# Designing a nanobody against a Nitrososphaera ATPase

Target, a RecA-superfamily ATPase from Nitrososphaera: MGDSREVPERKMAKGRAPTGISEFDAMLNGGFMKGDCVLVTGAAGTGKTNLALQFLYNGVVKYGENAVYVTFEQMPDQIYRDAKNLGMNLEKLEEENRLKVISTSPDVLVQNQDMISEFSSERAERIVIDSISYFELSRKNSVRDEIYTLIRYLKTKGATSMLLHEAQADTAHGFGSYDHGLSFLADTVVVLKYVEIESAIRRAVAILKMRGSDHEKTLREIRITSKGIEVGGSFEQWEGVLSGAPHKSFALRVSKAFGGI

Starting nanobody (the binder): QVQLVESGGGLVQAGGSLRLSCAASGSISSVLTAGWYRQAPGKQRELVAAIDYSGGIAYADSVKGRFTLSRDNAKNTVYLQMNSLKPEDTAVYYCNVFKRRSYWGQGTQVTVSS

Predicted complex (target, then binder):
């Protein structure tokens, strides 16, 4: 007879799903809320895929979870190679039935959502969708409803999910008009962005929203290294020392880009 | 970019078979998915069968065991073998491939008489 692992109670108890990136988990007050939907938005090259891969990999190797990576963009061999360059052997984890890479289309996913959760005898605890921007290319008139339905599905399965979204530069339509209100649907919103500090282009992360938990309120620098994402210091320390330097806060620029969070 | 031409539709009696073909104007070896959808009058377009990059195939529950999806990358062609056809299989069948976006054929009518 197997022991009761109290699996049915995990959705109700709202534990944490840490990323395994210590400094980022500290920003999240210990990690994402287990079972929640996370929107990760940012421009190309800001580290969305790296964060997502680390989230899944660490879920498996550090926390004993099952994981699924869904991509609408890349073949699995490209994902394996990119992860391996960061020291993450996803192919081995897939051979062990602890992780699955699914290269599919929005149309197939919408009509066959069970493909996400049925990869083994145990359900996936972590799921990444890379990228929900591809829904916009396929289904302009129903995008929000389809993403909402996907979010509801993921939450009823108890997965901690990360939905990647490609941020747009400035547009003639103003900020926020192209996100389809996605930030309101997610439990947590993470923004990855390029910033200019003292004539240098840097990468930054902020947590704009996290339902049910406290979180770091400031913009933090990040670096993308051969070992993955590393979280550095706050930019507010620099602004307080640089009296008279012209700055718009990251939060103000994000509000302008994404419709006034 | 990718043009898709369906063929093989038509009228058939219940219990019969048809083979749909979809010829692509470009390579399909690098697409993420390829497959078939169908739409009956007044209904939403629904997935019939799709094959992904890794060779995994998804079938609608209503066609499992009766329909077989295959592809020939050398000929840039996707096939749907439809056996044991039923009147409820009557629809316009659309070929689809996905590579960064969806590409759709014009559709081919399949009519199954009772």
């Amino acid at each position: 007879m197997g022991d009761s692992r109290e699996v049915p109670e995990r959705k109700m108890a709202k534990g944490r799903a840490p990323t395994g990136i210590s400094e980022f988990d500290a920003m999240l007050n210990g990690g994402f809320m287990k079972g929640d939907c996370v929107l990760v938005t940012g421009a190309a090259g800001t580290g969305k895929t790296n964060l997502a891969l680390q989230f899944l990999y660490n879920g498996v190797v550090k926390y004993g979870e099952n994981a699924v990576y869904v991509t609408f963009e890349q073949m699995p061999d490209q994902i394996y190679r990119d992860a391996k360059n960061l020291g993450m052997n996803l192919e081995k984890l897939e051979e062990e039935n602890r992780l699955k890479v699914i290269s599919t289309s929005p149309d197939v996913l919408v009509q066959n959502q069970d493909m996400i959760s049925e990869f083994s005898s145990e359900r996936a605890e972590r799921i990444v969708i890379d990228s929900i921007s591809y829904f916009e290319l396929s289904r302009k008139n129903s995008v929000r409803d389809e993403i909402y339905t996907l979010i509801r599905y993921l939450k009823t399965k108890g997965a901690t999910s990360m939905l990647l979204h490609e941020a747009q530069a400035d547009t003639a339509h103003g900020f926020g008009s192209y996100d389809h209100g996605l930030s309101f649907l997610a439990d947590t919103v993470v923004v990855l962005k390029y910033v200019e500090i003292e004539s240098a282009i840097r990468r930054a992360v902020a947590i704009l929203k996290m339902r049910g938990s406290d979180h770091e309120k400031t913009l933090r620098e990040i670096r993308i290294t051969s070992k993955g994402i590393e979280v550095g210091g706050s930019f507010e320390q620099w602004e307080g020392v640089l009296s008279g330097a012209p700055h718009k806060s990251f939060a103000l620029r994000v509000s302008k880009a994404f419709g006034g969070i | 970019q990718v043009q898709l031409v369906e063929s093989g539709g038509g009228l058939v009696q219940a219990g019969g078979s048809l083979r749909l073909s979809c010829a692509a104007s470009g390579s399909i070896s690098s697409v993420l998915t390829a497959g078939w959808y169908r739409q009956a009058p007044g209904k939403q377009r629904e997935l019939v069968a799709a094959i992904d990059y890794s060779g995994g195939i998804a079938y609608a529950d209503s066609v499992k065991g009766r329909f077989t999806l295959s592809r020939d990358n050398a000929k840039n062609t996707v096939y749907l073998q439809m056996n044991s056809l039923k009147p409820e299989d009557t629809a316009v069948y659309y070929c689809n491939v996905f590579k960064r976006r969806s590409y759709w054929g014009q559709g081919t009518q399949v009519t199954v008489s009772s």

The site combines the target's F72–P76 and I102–N112 stretches with a helix carrying Y134. Binder loops CDR1 and CDR2 lie around target M75, CDR3 reaches target F72 and Y134, and the framework meets target D107 and Q111.

All structures and effects on binding here come from computation, not experiment. Numbering is sequential along each chain, with no antibody scheme. Edits are always to the binder, and each design is compared with the working design, the best so far.

## CDR1 and CDR2

What does T33N+A58S do, in CDR1 and CDR2?

Result: It is predicted to weaken binding. Binder T33 rests against target T104, S105 and V108 and hydrogen-bonds to S105, while binder A58 grazes target N112. Both replacements are more polar and may suit the nonpolar V108 region less, but the variant has no reliable placement to confirm this.

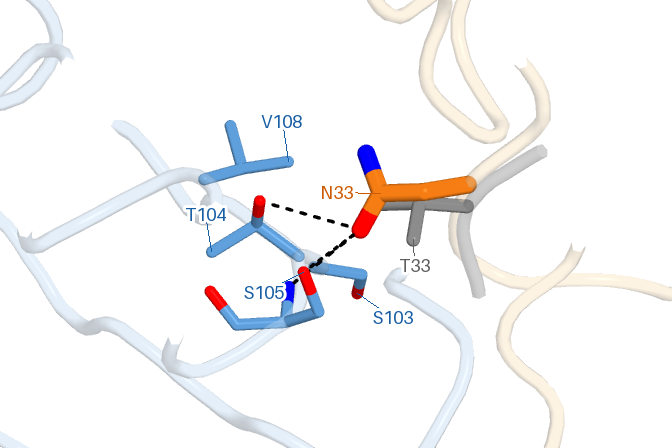
T33N near target T104, S105 and V108, with the old side chain gray, the new one orange and target residues blue. Here and below, any dashes link polar atoms that lie close in one sampled model; some don't hold up in repeat predictions, and the text doesn't count them.

How does V31A+Y53S fare, in the same loops?

Result: The predicted effect is negative. Binder position 31 brushes target M75 either way. Binder Y53 covers target M75 and P76, whereas serine reaches only M75, suggesting that this nonpolar patch prefers a ring.

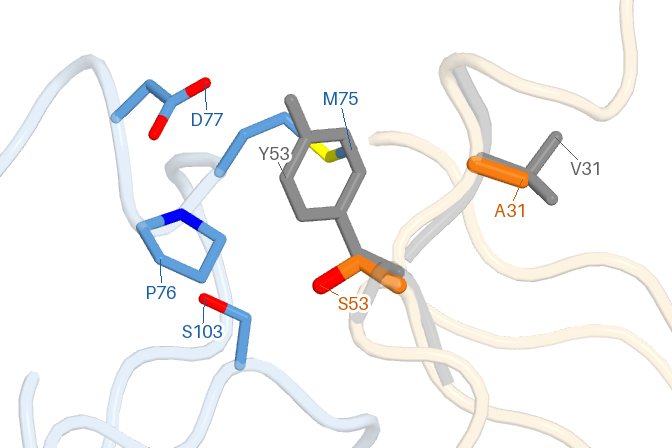
Y53S and V31A with target M75, P76 and D77.

What about L32Y+A50T, again in CDR1 and CDR2?

Result: This pair is expected to reduce affinity sharply. Binder L32 nestles among target F72, E73, M75, S103 and T104, and binder A50 just reaches target V108. Tyrosine may fit the leucine's niche poorly, though no dependable complex emerges and threonine could contribute.

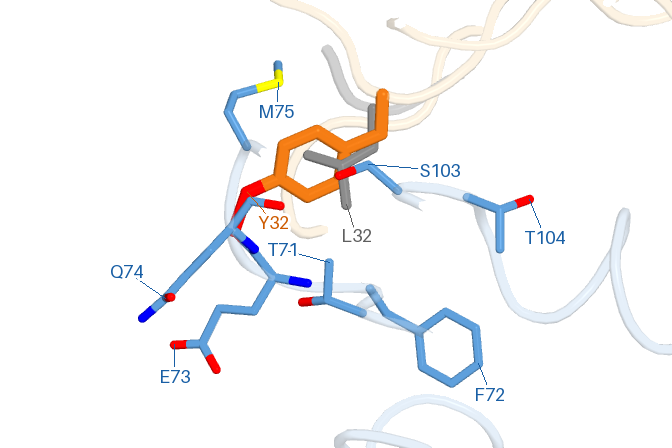
L32Y among target F72, E73, M75, S103 and T104.

What follows from S30L+L32F in CDR1, plus D52K in CDR2?

Result: The design is predicted to bind far more weakly. Beforehand, binder S30 and D52 only skim target M75 and S103, respectively. Another aromatic replaces L32, but with a charge reversal alongside and the docking uncertain, the cause stays open.

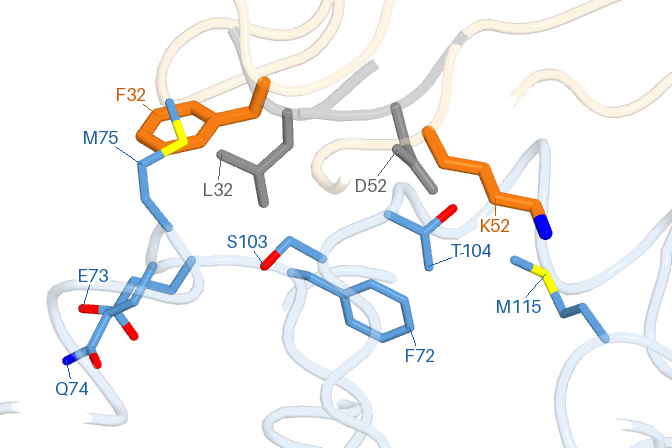
L32F and D52K, overlaid on the earlier design's pose, near target F72, M75 and S103.

## CDR3 and CDR1

What does F98I+R100K do in CDR3?

Result: It is expected to hurt binding badly. Binder F98 lies against target F72, S105, P106 and Y134, and binder R100 also leans on Y134. The edits keep hydrophobicity and charge but remove two flat groups, which may matter beside these rings. The variant cannot be placed with confidence.

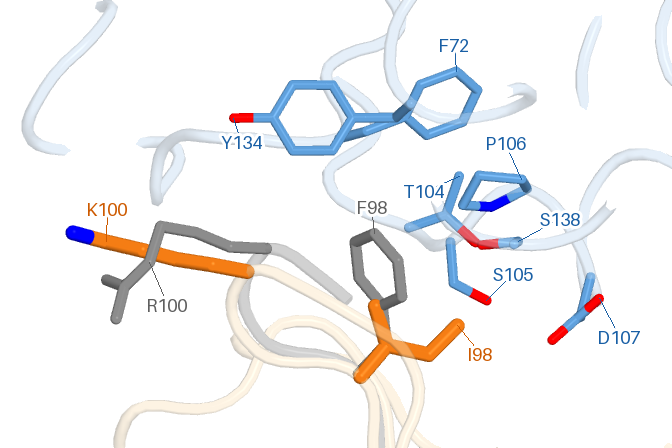
F98I and R100K, overlaid on the earlier design's pose, near target F72, P106 and Y134.

How does L32Q+F98Q fare, spanning CDR1 and CDR3?

Result: Affinity is expected to fall. Both original side chains touch target F72, and polar amides probably cover it less well. This is an inference, since the new arrangement is unresolved.

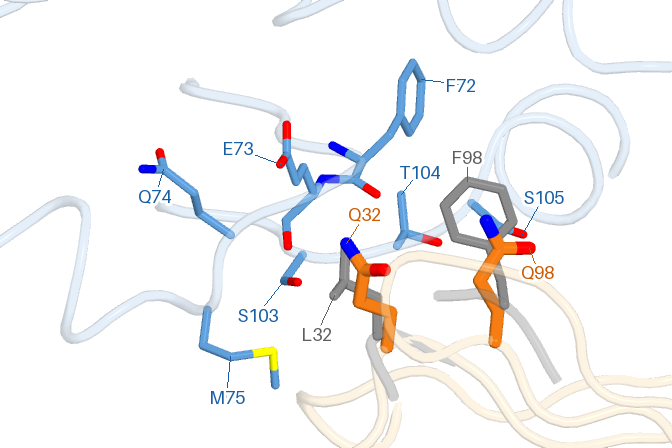
L32Q and F98Q with target F72, M75 and S105.

What about S30W in CDR1, plus N96L+S102Y in CDR3?

Result: The predicted effect is strongly negative. Binder S30 and S102 have only marginal contact with target M75 and D107, respectively, and binder N96 has no lasting partner. Added bulk yields no credible complex, and the old contacts do not explain why.

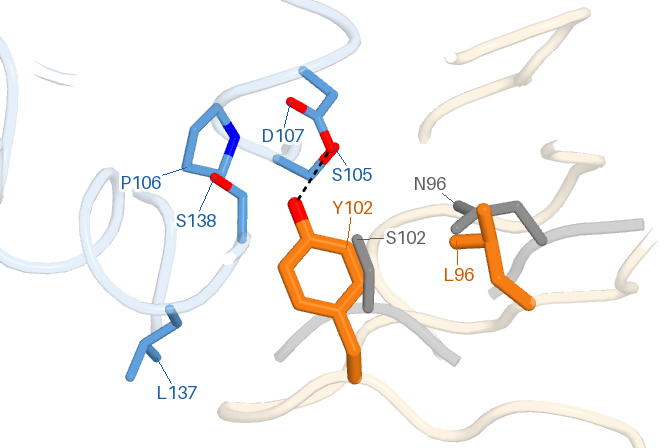
S102Y and N96L near target P106, D107 and L137.

What follows from N96E+F98L in CDR3?

Result: Binding is predicted to weaken greatly, and the docking becomes unreliable. Leucine, like isoleucine and glutamine, removes the binder ring beside target F72 and P106. That pattern suggests an aromatic preference, although the new charge at binder position 96 may also cost something.

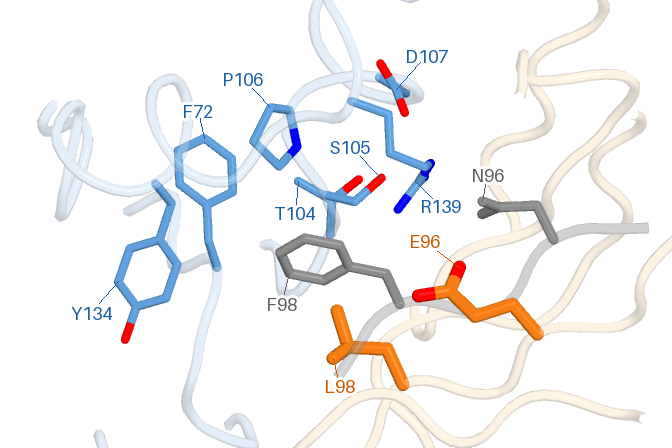
F98L and N96E near target F72, P106 and Y134.

## CDR2 and the D107–N112 stretch

What does A50K+Y53H do in CDR2?

Result: It is predicted to strengthen binding. Where alanine only grazed target V108, binder K50 rests against it and forms a salt bridge with target D107. Binder H53 keeps a ring over target M75 and P76.

The nanobody also shifts. Its D52 gains a hydrogen bond to target T104 and packing against T104 and V108, while its L32 and T33 leave T104 and L32 leaves target E73. Neither edit can be credited alone, and both enter the working design.

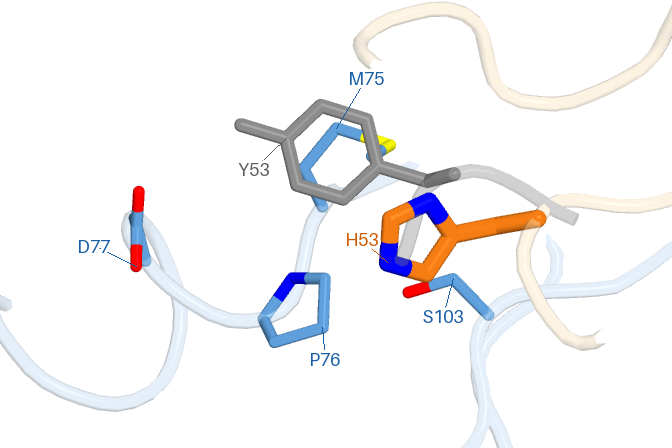
Y53H with target M75, P76 and S103.

How does T33A+G56S fare, in CDR1 and CDR2?

Result: The design is predicted to bind much more weakly. Binder T33 now only brushes target S105, and binder G56 skims target V108 and N112. Serine might crowd that spot or restrict a bend that glycine allows, but there is no trustworthy structure to check.

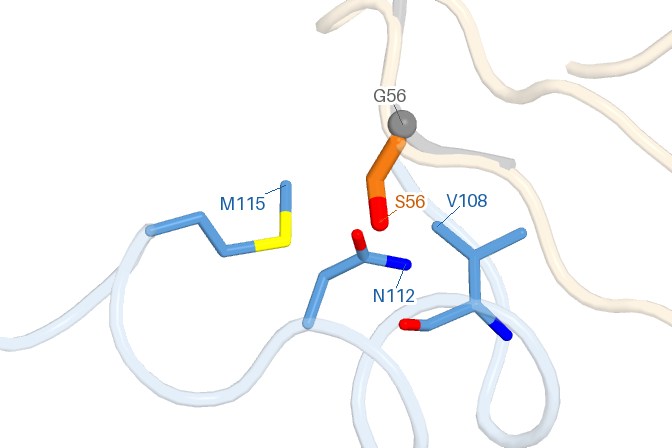
G56S, overlaid on the earlier design's pose, near target V108, N112 and M115.

What about S29G in CDR1, plus K50H+Y59F in CDR2?

Result: A large drop in affinity is expected, with no settled placement. Histidine is unlikely to keep binder K50's salt bridge to target D107, and its ring may fit poorly. Binder S29 has no steady contact, and binder Y59 bonds to target Q111 through the backbone, so contacts say little about those edits.

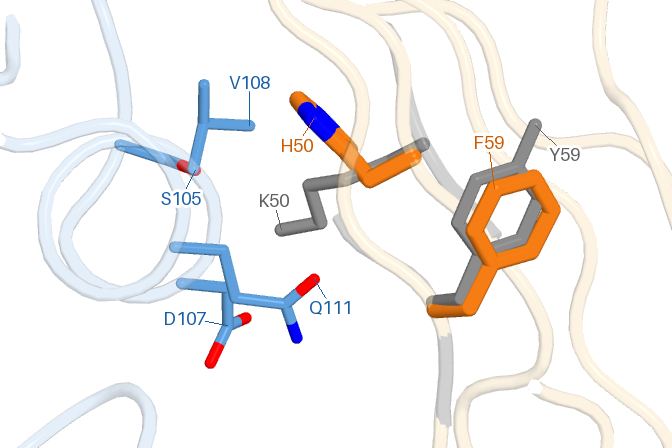
K50H and Y59F, overlaid on the earlier design's pose, near target D107, V108 and Q111.

What follows from D52P+A58L in CDR2?

Result: The predicted effect is heavily negative. Proline cannot reproduce binder D52's hydrogen bond to target T104. Binder A58 now sits against target D107, V108 and Q111, where leucine may be too large. Both explanations are tentative, as the variant's position is unclear.

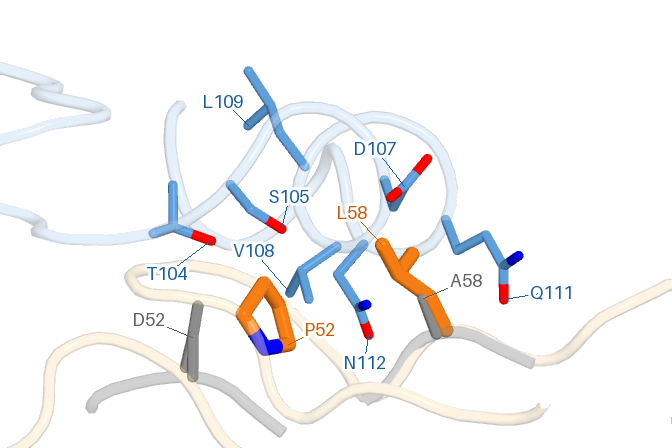
A58L and D52P, overlaid on the earlier design's pose, near target T104, V108 and Q111.

## Across the binding face

What does K50A+S102D do, in CDR2 and CDR3?

Result: It is expected to enhance affinity. Binder A50 gives up the salt bridge to target D107 and only grazes V108. The nanobody shifts again: its L32 and T33 regain target T104, L32 regains target E73, and D52 loses T104 and V108.

Binder position 102 has no steady partner before or after, so contacts do not readily explain the gain, but the salt bridge appears dispensable. Both edits carry forward, leaving the working design with Y53H+S102D relative to the start.

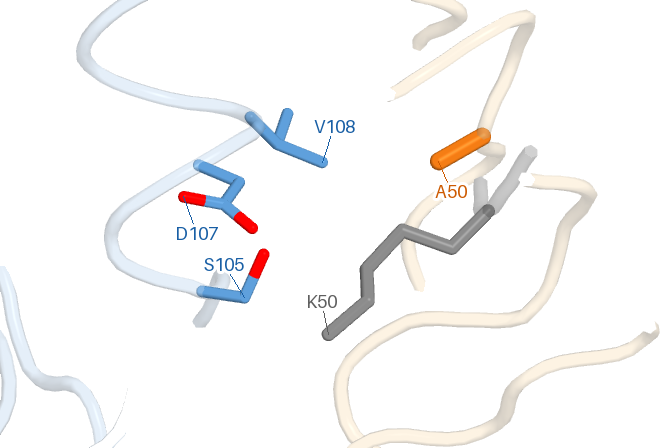
K50A with target S105, D107 and V108.

How does T33A+Y59Q+F98Y fare, with an edit in each CDR?

Result: This design is predicted to bind more tightly. Binder Y98 keeps the packing against target F72, S105 and P106 and adds a hydrogen bond to F72's backbone, plausibly through its hydroxyl. Binder A33 retreats to light contact with target S105 and V108, and binder Q59 loses the backbone bond to target Q111. Meanwhile, binder D52 recovers its bond to target T104 and its packing on T104 and V108.

The credit cannot be divided, and all three edits are kept. T33A also appeared in a losing design, so its effect may depend on context, or G56S may have caused that loss.

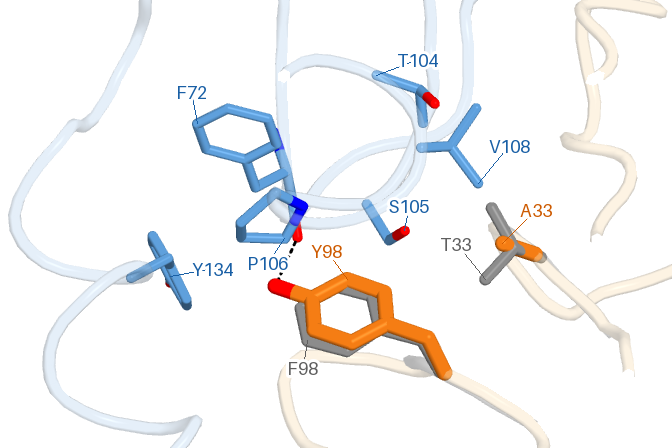
F98Y and T33A with target F72, S105, P106 and V108.

## The complete interface

The best design carries T33A+Y53H+Y59Q+F98Y+S102D. It has a confidently modelled interface and is predicted to bind far more tightly than the start.

Final nanobody: QVQLVESGGGLVQAGGSLRLSCAASGSISSVLAAGWYRQAPGKQRELVAAIDHSGGIAQADSVKGRFTLSRDNAKNTVYLQMNSLKPEDTAVYYCNVYKRRDYWGQGTQVTVSS

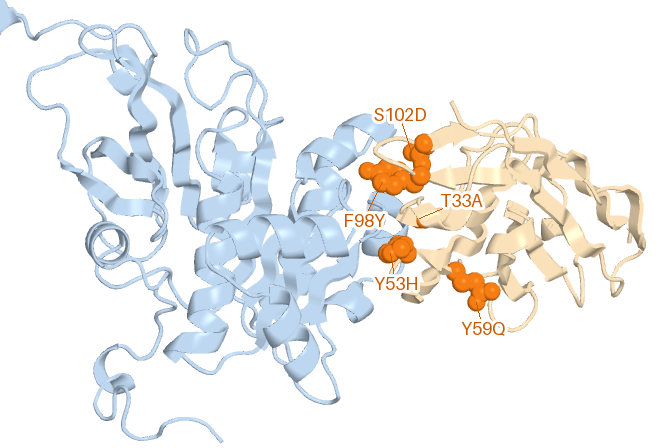
The final complex, with the target pale blue, the binder pale orange and side chains that differ from the start as orange spheres.

## What this target wants

The predictions favor nonpolar cover around target F72, M75 and P106: leucine at binder position 32, a ring such as histidine at 53, and an aromatic at 98, where tyrosine also bonds to the target backbone. Small residues at binder positions 33, 50 and 58 suit the surface around target V108.

Polar partners complete the modelled interface. Binder D52 hydrogen-bonds to target T104, framework Y37 to target D107, S54 to the backbone of target S103, and I57, through a backbone bond, to target N112. Binder R100 forms a salt bridge with target E73.

The predictions disfavor designs with an aromatic or glutamine at binder position 32, no ring at 53 or 98, lysine or proline at 52, or larger residues at 30, 56 or 58. Since every edit was tested alongside others, these are leads rather than isolated effects.